The target is a bacterial protein annotated as a proteophosphoglycan, and the sequence here may be just one domain of it. Its site combines a helix, neighbouring strands and loops, with hydrophobic side chains lying among charged ones.

Target sequence: MIDLSKVLKEAEAVNSESHDGYPPVEKWNPDHCGDIGLEIKSDGTWFYMNSPIGRERIVNLFSRILRKEEDGSYVLVTPVEKIFIDVEDVPFIATYVDIMDKGKSCNLKFHTNVGDTVIACEEYPIRVEIDRKTMEPKPYVLIRSNLEAKIYRSVFYELVDIAEDHNGKFGVWSGGCFFPFMDSKELNKI

Starting minibinder: EEEEDESEAERILKKHIRKNGEPPYSLLEAMDEIIEMKAEENWLEAIKDLFEMLKLFKKFKRKQ

This is the structural model for those sequences.
Amino acid sequence: MIDLSKVLKEAEAVNSESHDGYPPVEKWNPDHCGDIGLEIKSDGTWFYMNSPIGRERIVNLFSRILRKEEDGSYVLVTPVEKIFIDVEDVPFIATYVDIMDKGKSCNLKFHTNVGDTVIACEEYPIRVEIDRKTMEPKPYVLIRSNLEAKIYRSVFYELVDIAEDHNGKFGVWSGGCFFPFMDSKELNKI
Amino acid sequence: EEEEDESEAERILKKHIRKNGEPPYSLLEAMDEIIEMKAEENWLEAIKDLFEMLKLFKKFKRKQ
């Protein structure tokens, strides 16, 4: 039924399309770094000087030149300048997932609020942090370079619904890789 | 002001400020016009103009 080689080819094709055509922001080293009041909130909303931008085309265009610096700060960068943008958590939100196939043949295609798509795989992994105070999971997926999306809570619940045990870990398959969320022992606590 | 000619970005921003009067709405309308005009063909030029608009608007607000 499921041709695993076809599944892997489809994942590779989608991920190539998602990352092709982005500007080579990592190669630009402009002299300036200004702060003009741009911010990305933890819910993915872009703000300019305390007002939501609320314009999809503006946000999508700016998202293409986003870069995370080595010190963890974020900039929008061109060949001639870069400007600071304050990112509260991560710059993107994975608002939607296509679950294709089952078990080890599964491919999870994430869609971000800024129009990116990625199939989670070894190169674009899912990671889950556990908030030490609340013990709630904070799931993320790598979208491009070192830029991540926070997986929307309802989307994460869809992943949990298809999650399975693999070698004592509770998690999901995508792109031929298993991504653990937690130890299975922690899931079965009474 | 300086001796330089008014840029296209500055002209468009001022037009929308006069027309709509209230930022941030007028700023967002001006930015949408730049995107409509050139983003698909000249996205880097569009971004440069958008950055100019944001810098100009921040300067105007500081004077208030």

All structures and binding effects here are predicted by computation rather than measured in a laboratory. The 64-residue binder meets the target through its second helix, including positions 24 to 36, and its third, including 43 to 61. Every mutation is in the binder. Each mutant is built on and compared with the incumbent, the best design so far, and its mutations carry forward only if it takes over.

Problem: Binder Leu28 packs on target Ile53 and Arg55, Asp32 pairs with that arginine, and Leu54 nestles among target Ile36, Leu38, Tyr48 and Phe62. Evaluate the effect of Leu28Ile, Asp32Gln and Leu54Glu on predicted affinity.

Solution: Predicted affinity decreases sharply, and no reliable binding arrangement emerges. Burying glutamate among hydrophobic side chains is probably costly, as is removing an acid beside the arginine.

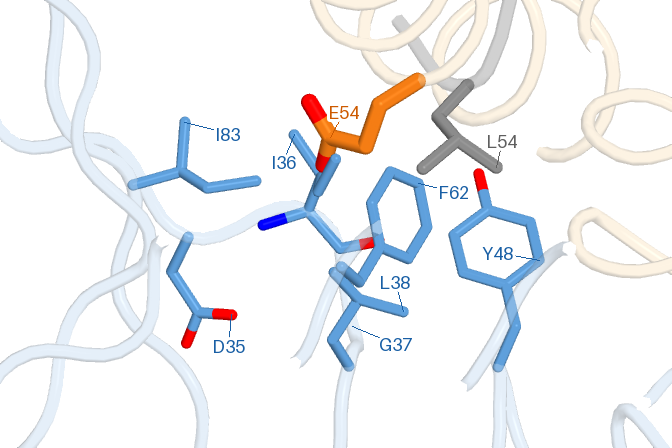
Leu54Glu is overlaid on the incumbent's pose near target Ile36, Leu38, Tyr48 and Phe62, with the old side chain gray, the new one orange and target residues blue. In every panel, a dashed line is a polar contact in that particular model; the text counts only contacts that most of the models share.

Problem: Binder Leu28 rests on target Ile53 and Arg55, Glu36 forms a salt bridge with target Arg57, and Ile47 touches target Leu61 and Ile65. Do Leu28Phe, Glu36Ala and Ile47Lys make a weaker predicted binder?

Solution: Yes, a much weaker one, which cannot be placed with confidence. Lysine may suit the hydrophobic helix face poorly, though the bulkier ring and the missing acid could also contribute.

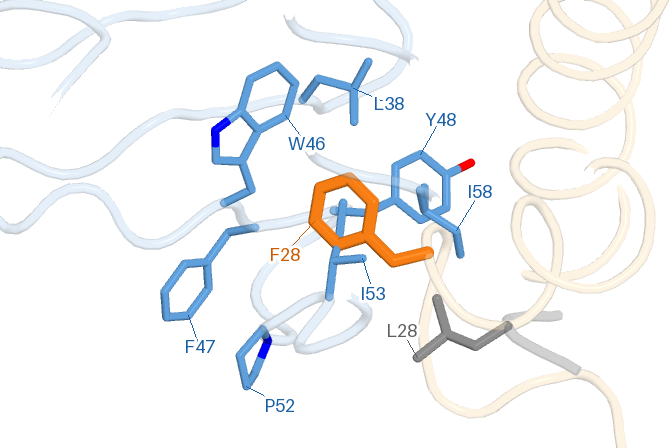
Leu28Phe is overlaid on the incumbent's pose near target Tyr48, Ile53 and Ile58.

Problem: Binder Glu29 and Asp32 both pair with target Arg55, while Leu54 fills the hydrophobic pocket beside target Tyr48. Could Glu29Ile, Asp32Ala and Leu54Lys give a tighter hold?

Solution: No, the predicted hold is far looser, with an uncertain pose. The pocket seems no more welcoming to positive charge than to negative, although stripping the arginine of its partners is another plausible cause.

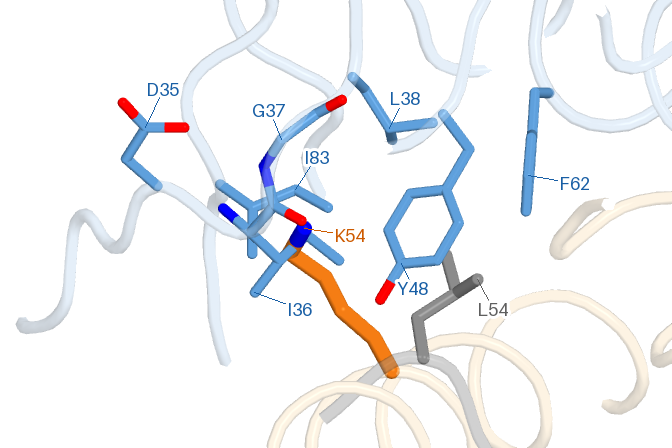
Leu54Lys is overlaid on the incumbent's pose near target Ile36, Leu38, Tyr48 and Phe62.

Problem: Binder Asp32 pairs with target Arg55, and Lys48 has no lasting partner. Lys58 lies on target Ile36 and Met49 and hydrogen-bonds to the backbone of target Asp35. Is the mutant with Asp32Glu, Lys48Gln and Lys58Trp an improvement or a regression?

Solution: A predicted improvement, and it becomes the incumbent. The longer Glu32 reaches both target Arg55 and Arg57 in this model, and Gln48 grazes target Thr78 and Val80. Trp58 gives up the hydrogen bond but keeps the packing. Better reach or a broader hydrophobic surface may help, but neither is tested alone.

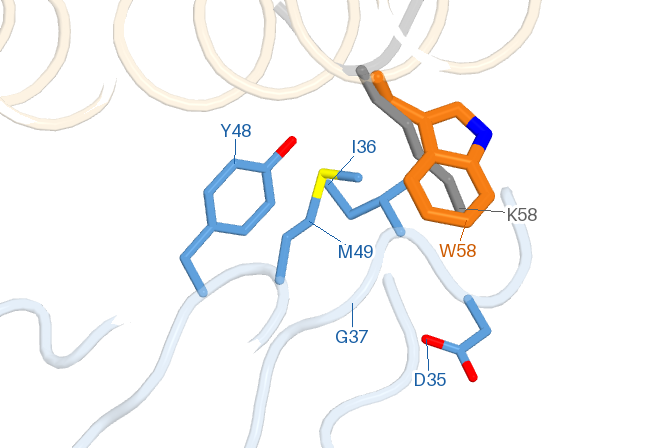
Lys58Trp appears near target Asp35, Ile36 and Met49, with the old binder overlaid on the new pose.

Problem: Binder Pro24 touches target Ser51, Trp43 lies against target Pro23 and Ile65, and Leu50 meets target Phe62. Evaluate the effect of Pro24Phe, Trp43Glu and Leu50Met on predicted affinity.

Solution: Predicted affinity increases, and this mutant takes over as incumbent. Phe24 spreads across target Tyr48, Ser51 and Pro52. Glu43 packs on target Leu61 and Arg64, forming a salt bridge with the latter, and flexible Met50 reaches target Ile58 and Leu61 as well as Phe62. Wider packing and the new charge pair may share the credit.

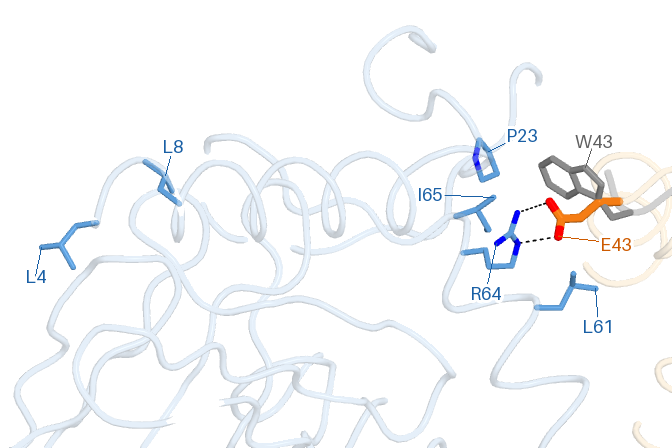
Trp43Glu appears near target Pro23, Leu61, Arg64 and Ile65.

Problem: Binder Phe24 and Leu27 both touch target Tyr48. Phe51 sits among target Phe62, Ile65, Leu76, Thr78, Glu81 and Ile83. Would Phe24Tyr, Leu27Tyr and Phe51Asn weaken predicted binding?

Solution: Yes, greatly, and no dependable pose remains. Small, polar asparagine is probably a poor filler for this largely hydrophobic hollow, and the tyrosines may crowd their shared neighbour.

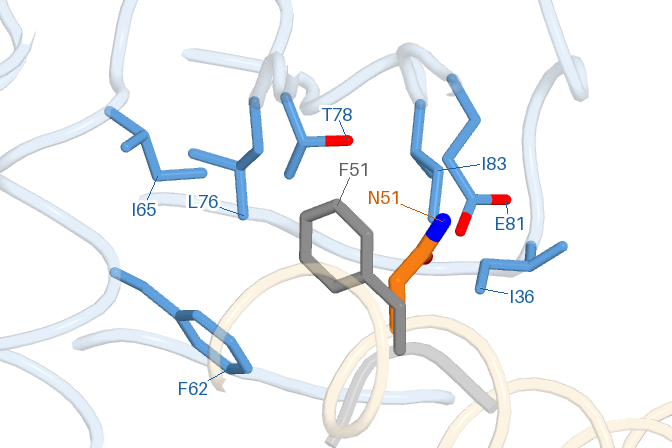
Phe51Asn is overlaid on the incumbent's pose near target Phe62, Ile65, Leu76 and Ile83.

Problem: Binder Met31 and Met50 both pack on target Ile58 and Phe62, with Met50 also reaching Leu61. Binder Phe57 covers target Tyr48 and Met49. Could Met31Arg, Met50Leu and Phe57Val tighten the hold?

Solution: No, the modelled hold is much looser. Arg31 finds no stable partner, Leu50 loses target Leu61, and Val57 loses target Met49. Binder Phe24 and Leu27 also shed contacts, while binder Glu52 comes near the like-charged target Glu81. Thinner hydrophobic packing probably outweighs small gains elsewhere.

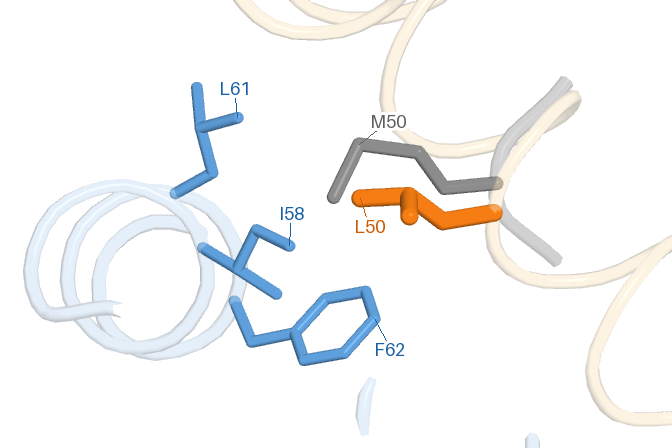
Met50Leu appears near target Ile58, Leu61 and Phe62.

Problem: Binder His16, in the first helix, makes no regular contact. Glu32 lies along target Arg55 and Ile58, pairing with the arginine, and Phe51 fills its hollow. Do His16Ser, Glu32Asp and Phe51Leu amount to an improvement or a regression?

Solution: Neither; predicted binding is on par, so the incumbent stays. Ser16 remains uninvolved, and Asp32 pairs with target Arg55 and Arg57, suggesting that charge matters more than length here. Leu51 retains only target Phe62, and the contacts do not explain why that costs so little.

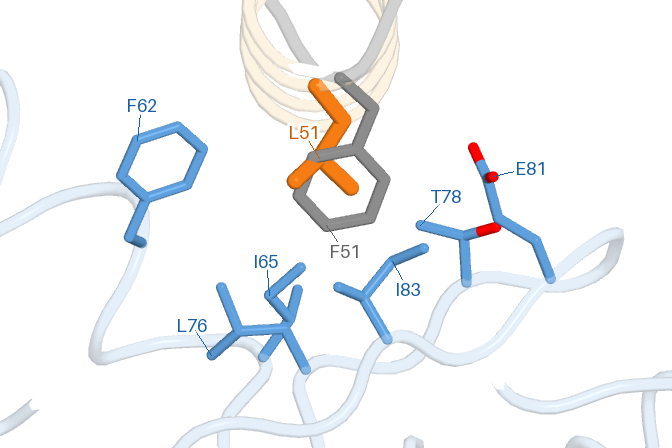
Phe51Leu appears near target Phe62, Ile65, Leu76 and Ile83.

Problem: Binder Phe51 occupies the hollow, Lys55 pairs with target Glu81 at its edge, and Lys61 leans on target Met49. Evaluate the effect of Phe51Leu, Lys55Asn and Lys61Tyr on predicted affinity.

Solution: There is no discernible predicted effect, and the mutations are dropped. Leu51 touches target Phe62 and Glu81, Asn55 replaces the salt bridge with a hydrogen bond, and Tyr61 only brushes the methionine. Leucine again seems adequate at 51, and a neutral polar partner may satisfy target Glu81.

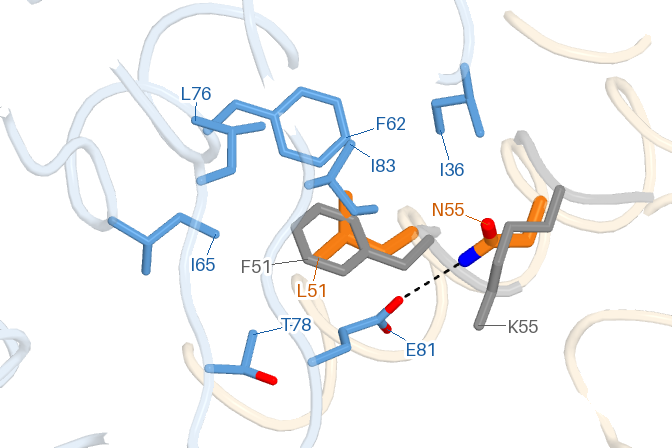
Phe51Leu and Lys55Asn appear near target Phe62, Leu76 and Glu81.

Problem: Binder Ser26 has no steady partner, Met50 spans target Ile58, Leu61 and Phe62, and Trp58 covers target Ile36 and Met49. Do Ser26Ala, Met50Leu and Trp58Lys make a weaker predicted binder?

Solution: Not weaker, just equivalent, leaving the incumbent in place. Ala26 stays out of contact and Leu50 keeps only target Phe62. Lys58 packs as before and regains the backbone bond to target Asp35, while binder Gln48 hydrogen-bonds to target Thr78 and Glu81. Neither Met50 nor Trp58 looks essential, which shifts suspicion for the earlier loss toward Met31Arg and Phe57Val.

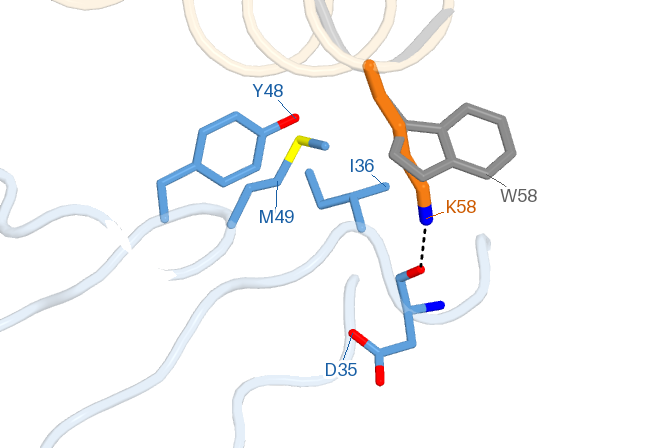
Trp58Lys appears near target Asp35, Ile36 and Met49, with the old binder overlaid on the new pose.

Problem: Binder Glu32, Glu36 and Glu43 pair with target Arg55, Arg57 and Arg64, respectively. Could Glu32Lys, Glu36Thr and Glu43Arg give a tighter hold?

Solution: No, the predicted hold is far looser, and the binder has no convincing placement. Removing these acids and facing the arginines with positive charges probably turns attraction into repulsion.

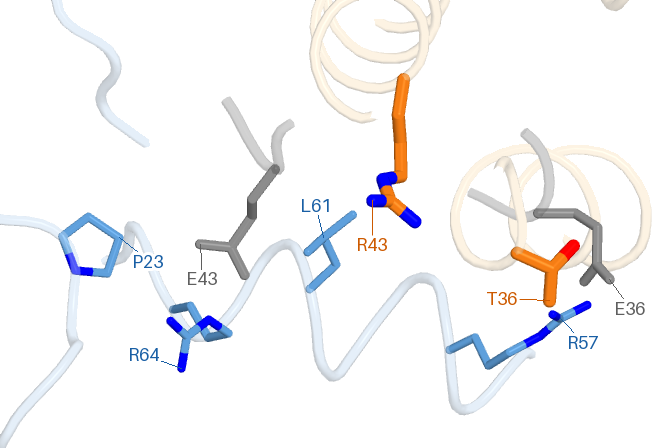
Glu43Arg and Glu36Thr are overlaid on the incumbent's pose near target Arg57, Leu61 and Arg64.

Problem: Binder Leu27 touches target Tyr48, Leu54 fills its pocket and hydrogen-bonds to that tyrosine through a backbone contact, and Lys61 meets target Met49. Is the mutant with Leu27Val, Leu54Phe and Lys61Leu an improvement or a regression?

Solution: A predicted regression. Val27 and Leu61 of the binder lose steady contact, while Phe54 keeps the pocket's packing partners but not the hydrogen bond. The ring may fit less snugly, or the shorter side chains may simply fail to reach.

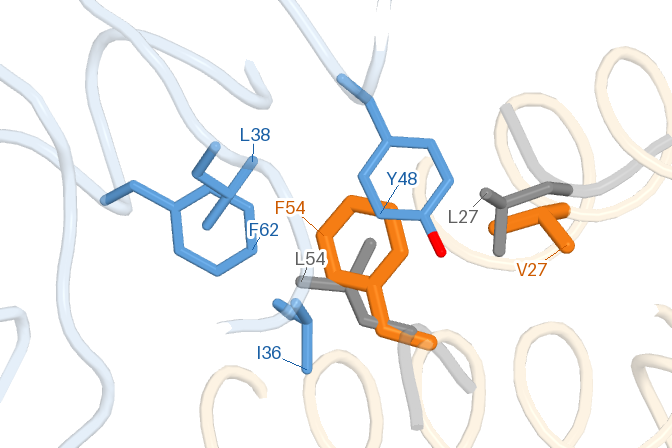
Leu54Phe and Leu27Val appear near target Ile36, Leu38, Tyr48 and Phe62.

Problem: Binder Met31 packs on target Ile58 and Phe62, Glu43 pairs with target Arg64, and Phe57 covers target Tyr48 and Met49. Evaluate the effect of Met31Gln, Glu43Ala and Phe57Ala on predicted affinity.

Solution: Predicted affinity falls steeply, with no trustworthy pose. Losing hydrophobic character at 31 and bulk at 57 again accompanies a large drop, though the deleted acid may add to it.

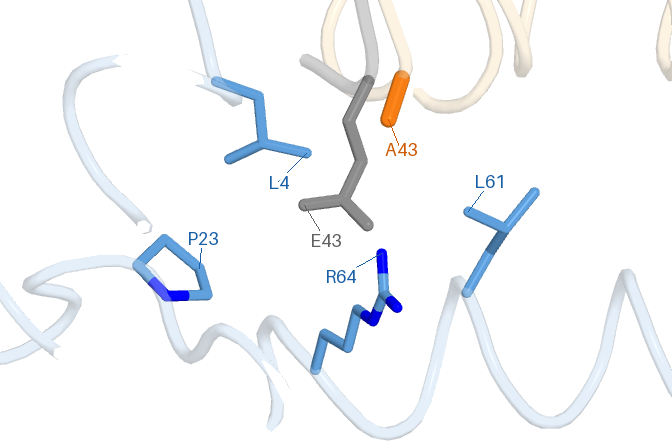
Glu43Ala appears near target Pro23, Leu61 and Arg64.

Problem: Binder Glu29 pairs with target Arg55, Glu43 pairs with target Arg64, and Phe51 sits in the hollow. Would Glu29Asp, Glu43Met and Phe51Tyr weaken predicted binding?

Solution: Yes, this is a weaker predicted binder. Asp29 keeps its salt bridge, whereas Met43 packs on target Pro23, Leu61 and Arg64 without one. Tyr51 retains only target Glu81 and Ile83, and binder Leu54 loses target Leu38. The hydroxyl may disturb the hollow, and the missing charge pair may also count.

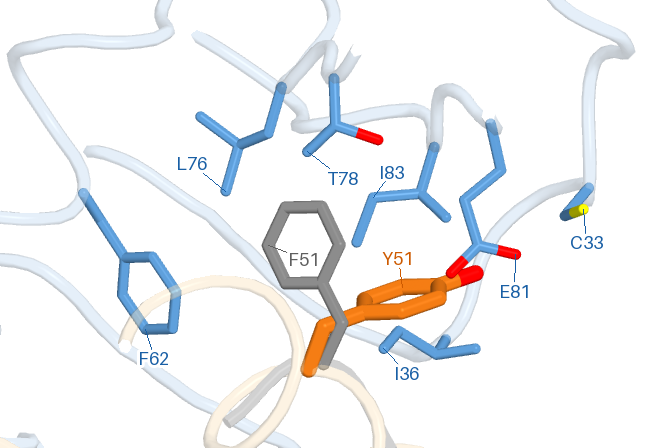
Phe51Tyr appears near target Phe62, Leu76, Glu81 and Ile83.

Problem: Binder Glu36 pairs with target Arg57, Leu54 occupies its pocket, and Lys55 pairs with target Glu81. Could Glu36Ile, Leu54Glu and Lys55Leu tighten the hold?

Solution: No, the computed hold is much looser and the pose unresolved. Glutamate at 54 again implies a buried charge, this time compounded by the removal of salt-bridge partners.

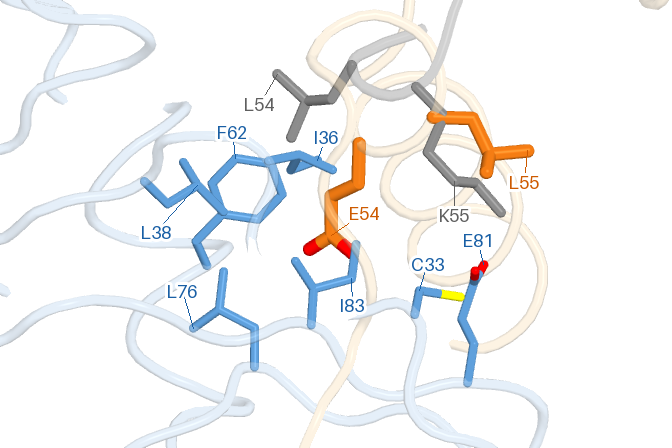
Leu54Glu and Lys55Leu are overlaid on the incumbent's pose near target Leu38, Phe62 and Glu81.

Problem: Binder Glu32 pairs with target Arg55, Phe51 fills the hollow, and Lys55 pairs with target Glu81. Do Glu32Arg, Phe51Ala and Lys55Pro make an improvement or a regression?

Solution: A large predicted regression, without a credible pose. Each mutation offers a possible reason: arginine repels arginine, alanine leaves a cavity, and proline tends to break a helix.

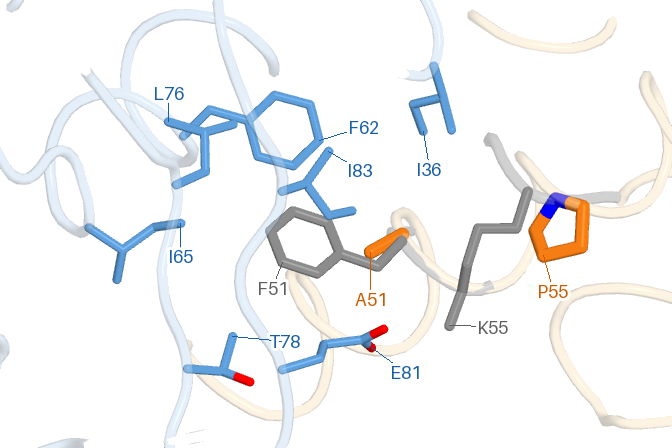
Phe51Ala and Lys55Pro are overlaid on the incumbent's pose near target Phe62, Leu76 and Glu81.

Problem: Binder Met31 packs on target Ile58 and Phe62, Glu32 pairs with target Arg55, and Trp58 covers target Ile36 and Met49. Evaluate the effect of Met31Tyr, Glu32Asn and Trp58Phe on predicted affinity.

Solution: Predicted affinity decreases greatly. Tyr31 and Phe58 keep their predecessors' partners, but Asn32 only skims target Arg55 and Ile58. Binder Leu54 loses target Phe62 and the hydrogen bond to target Tyr48. The lost charge may be responsible, or the tyrosine may wedge the surfaces apart.

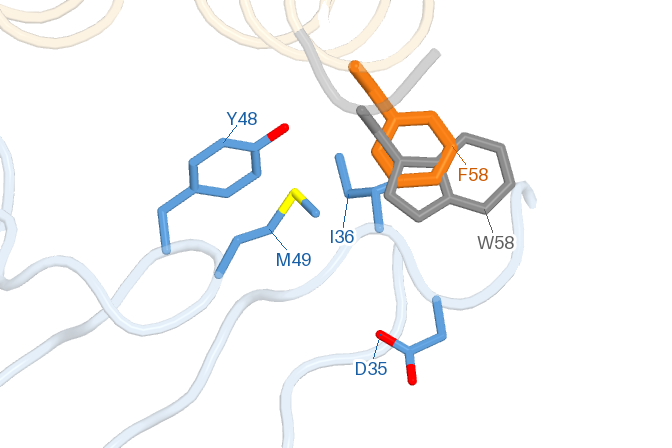
Trp58Phe appears near target Ile36, Tyr48 and Met49.

The best design overall carries Pro24Phe, Asp32Glu, Trp43Glu, Lys48Gln, Leu50Met and Lys58Trp. It is predicted to bind far better than the start, with a confidently modelled interface.

Final sequence: EEEEDESEAERILKKHIRKNGEPFYSLLEAMEEIIEMKAEENELEAIQDMFEMLKLFWKFKRKQ

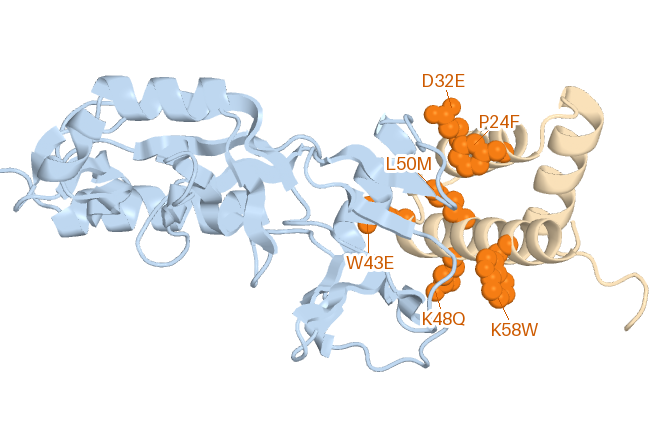
The whole final complex shows the target in pale blue and the binder in pale orange, with side chains that differ from the start as orange spheres.

The predictions favor a hydrophobic centre bordered by matched charges, although no mutation is tested alone. On the binder, they favor leucine at 54 for the pocket of target Ile36, Leu38, Tyr48 and Phe62, with phenylalanine or leucine at 51. Met31, Ile35, Ile47 and methionine or leucine at 50 cover the target's helix, while Phe24, Leu27 and Phe57 gather around target Tyr48.

At the border, the predictions favor binder acids at 29, 32, 36 and 43, facing target Arg55, Arg57 and Arg64, with either aspartate or glutamate at 32. Lysine or asparagine at 55 suits target Glu81, and tryptophan or lysine serves at 58. They disfavor charge at 31, 47 or 54, small or polar residues at 51, a shrunken 57, proline within the third helix, and neutral or positive replacements for the acids.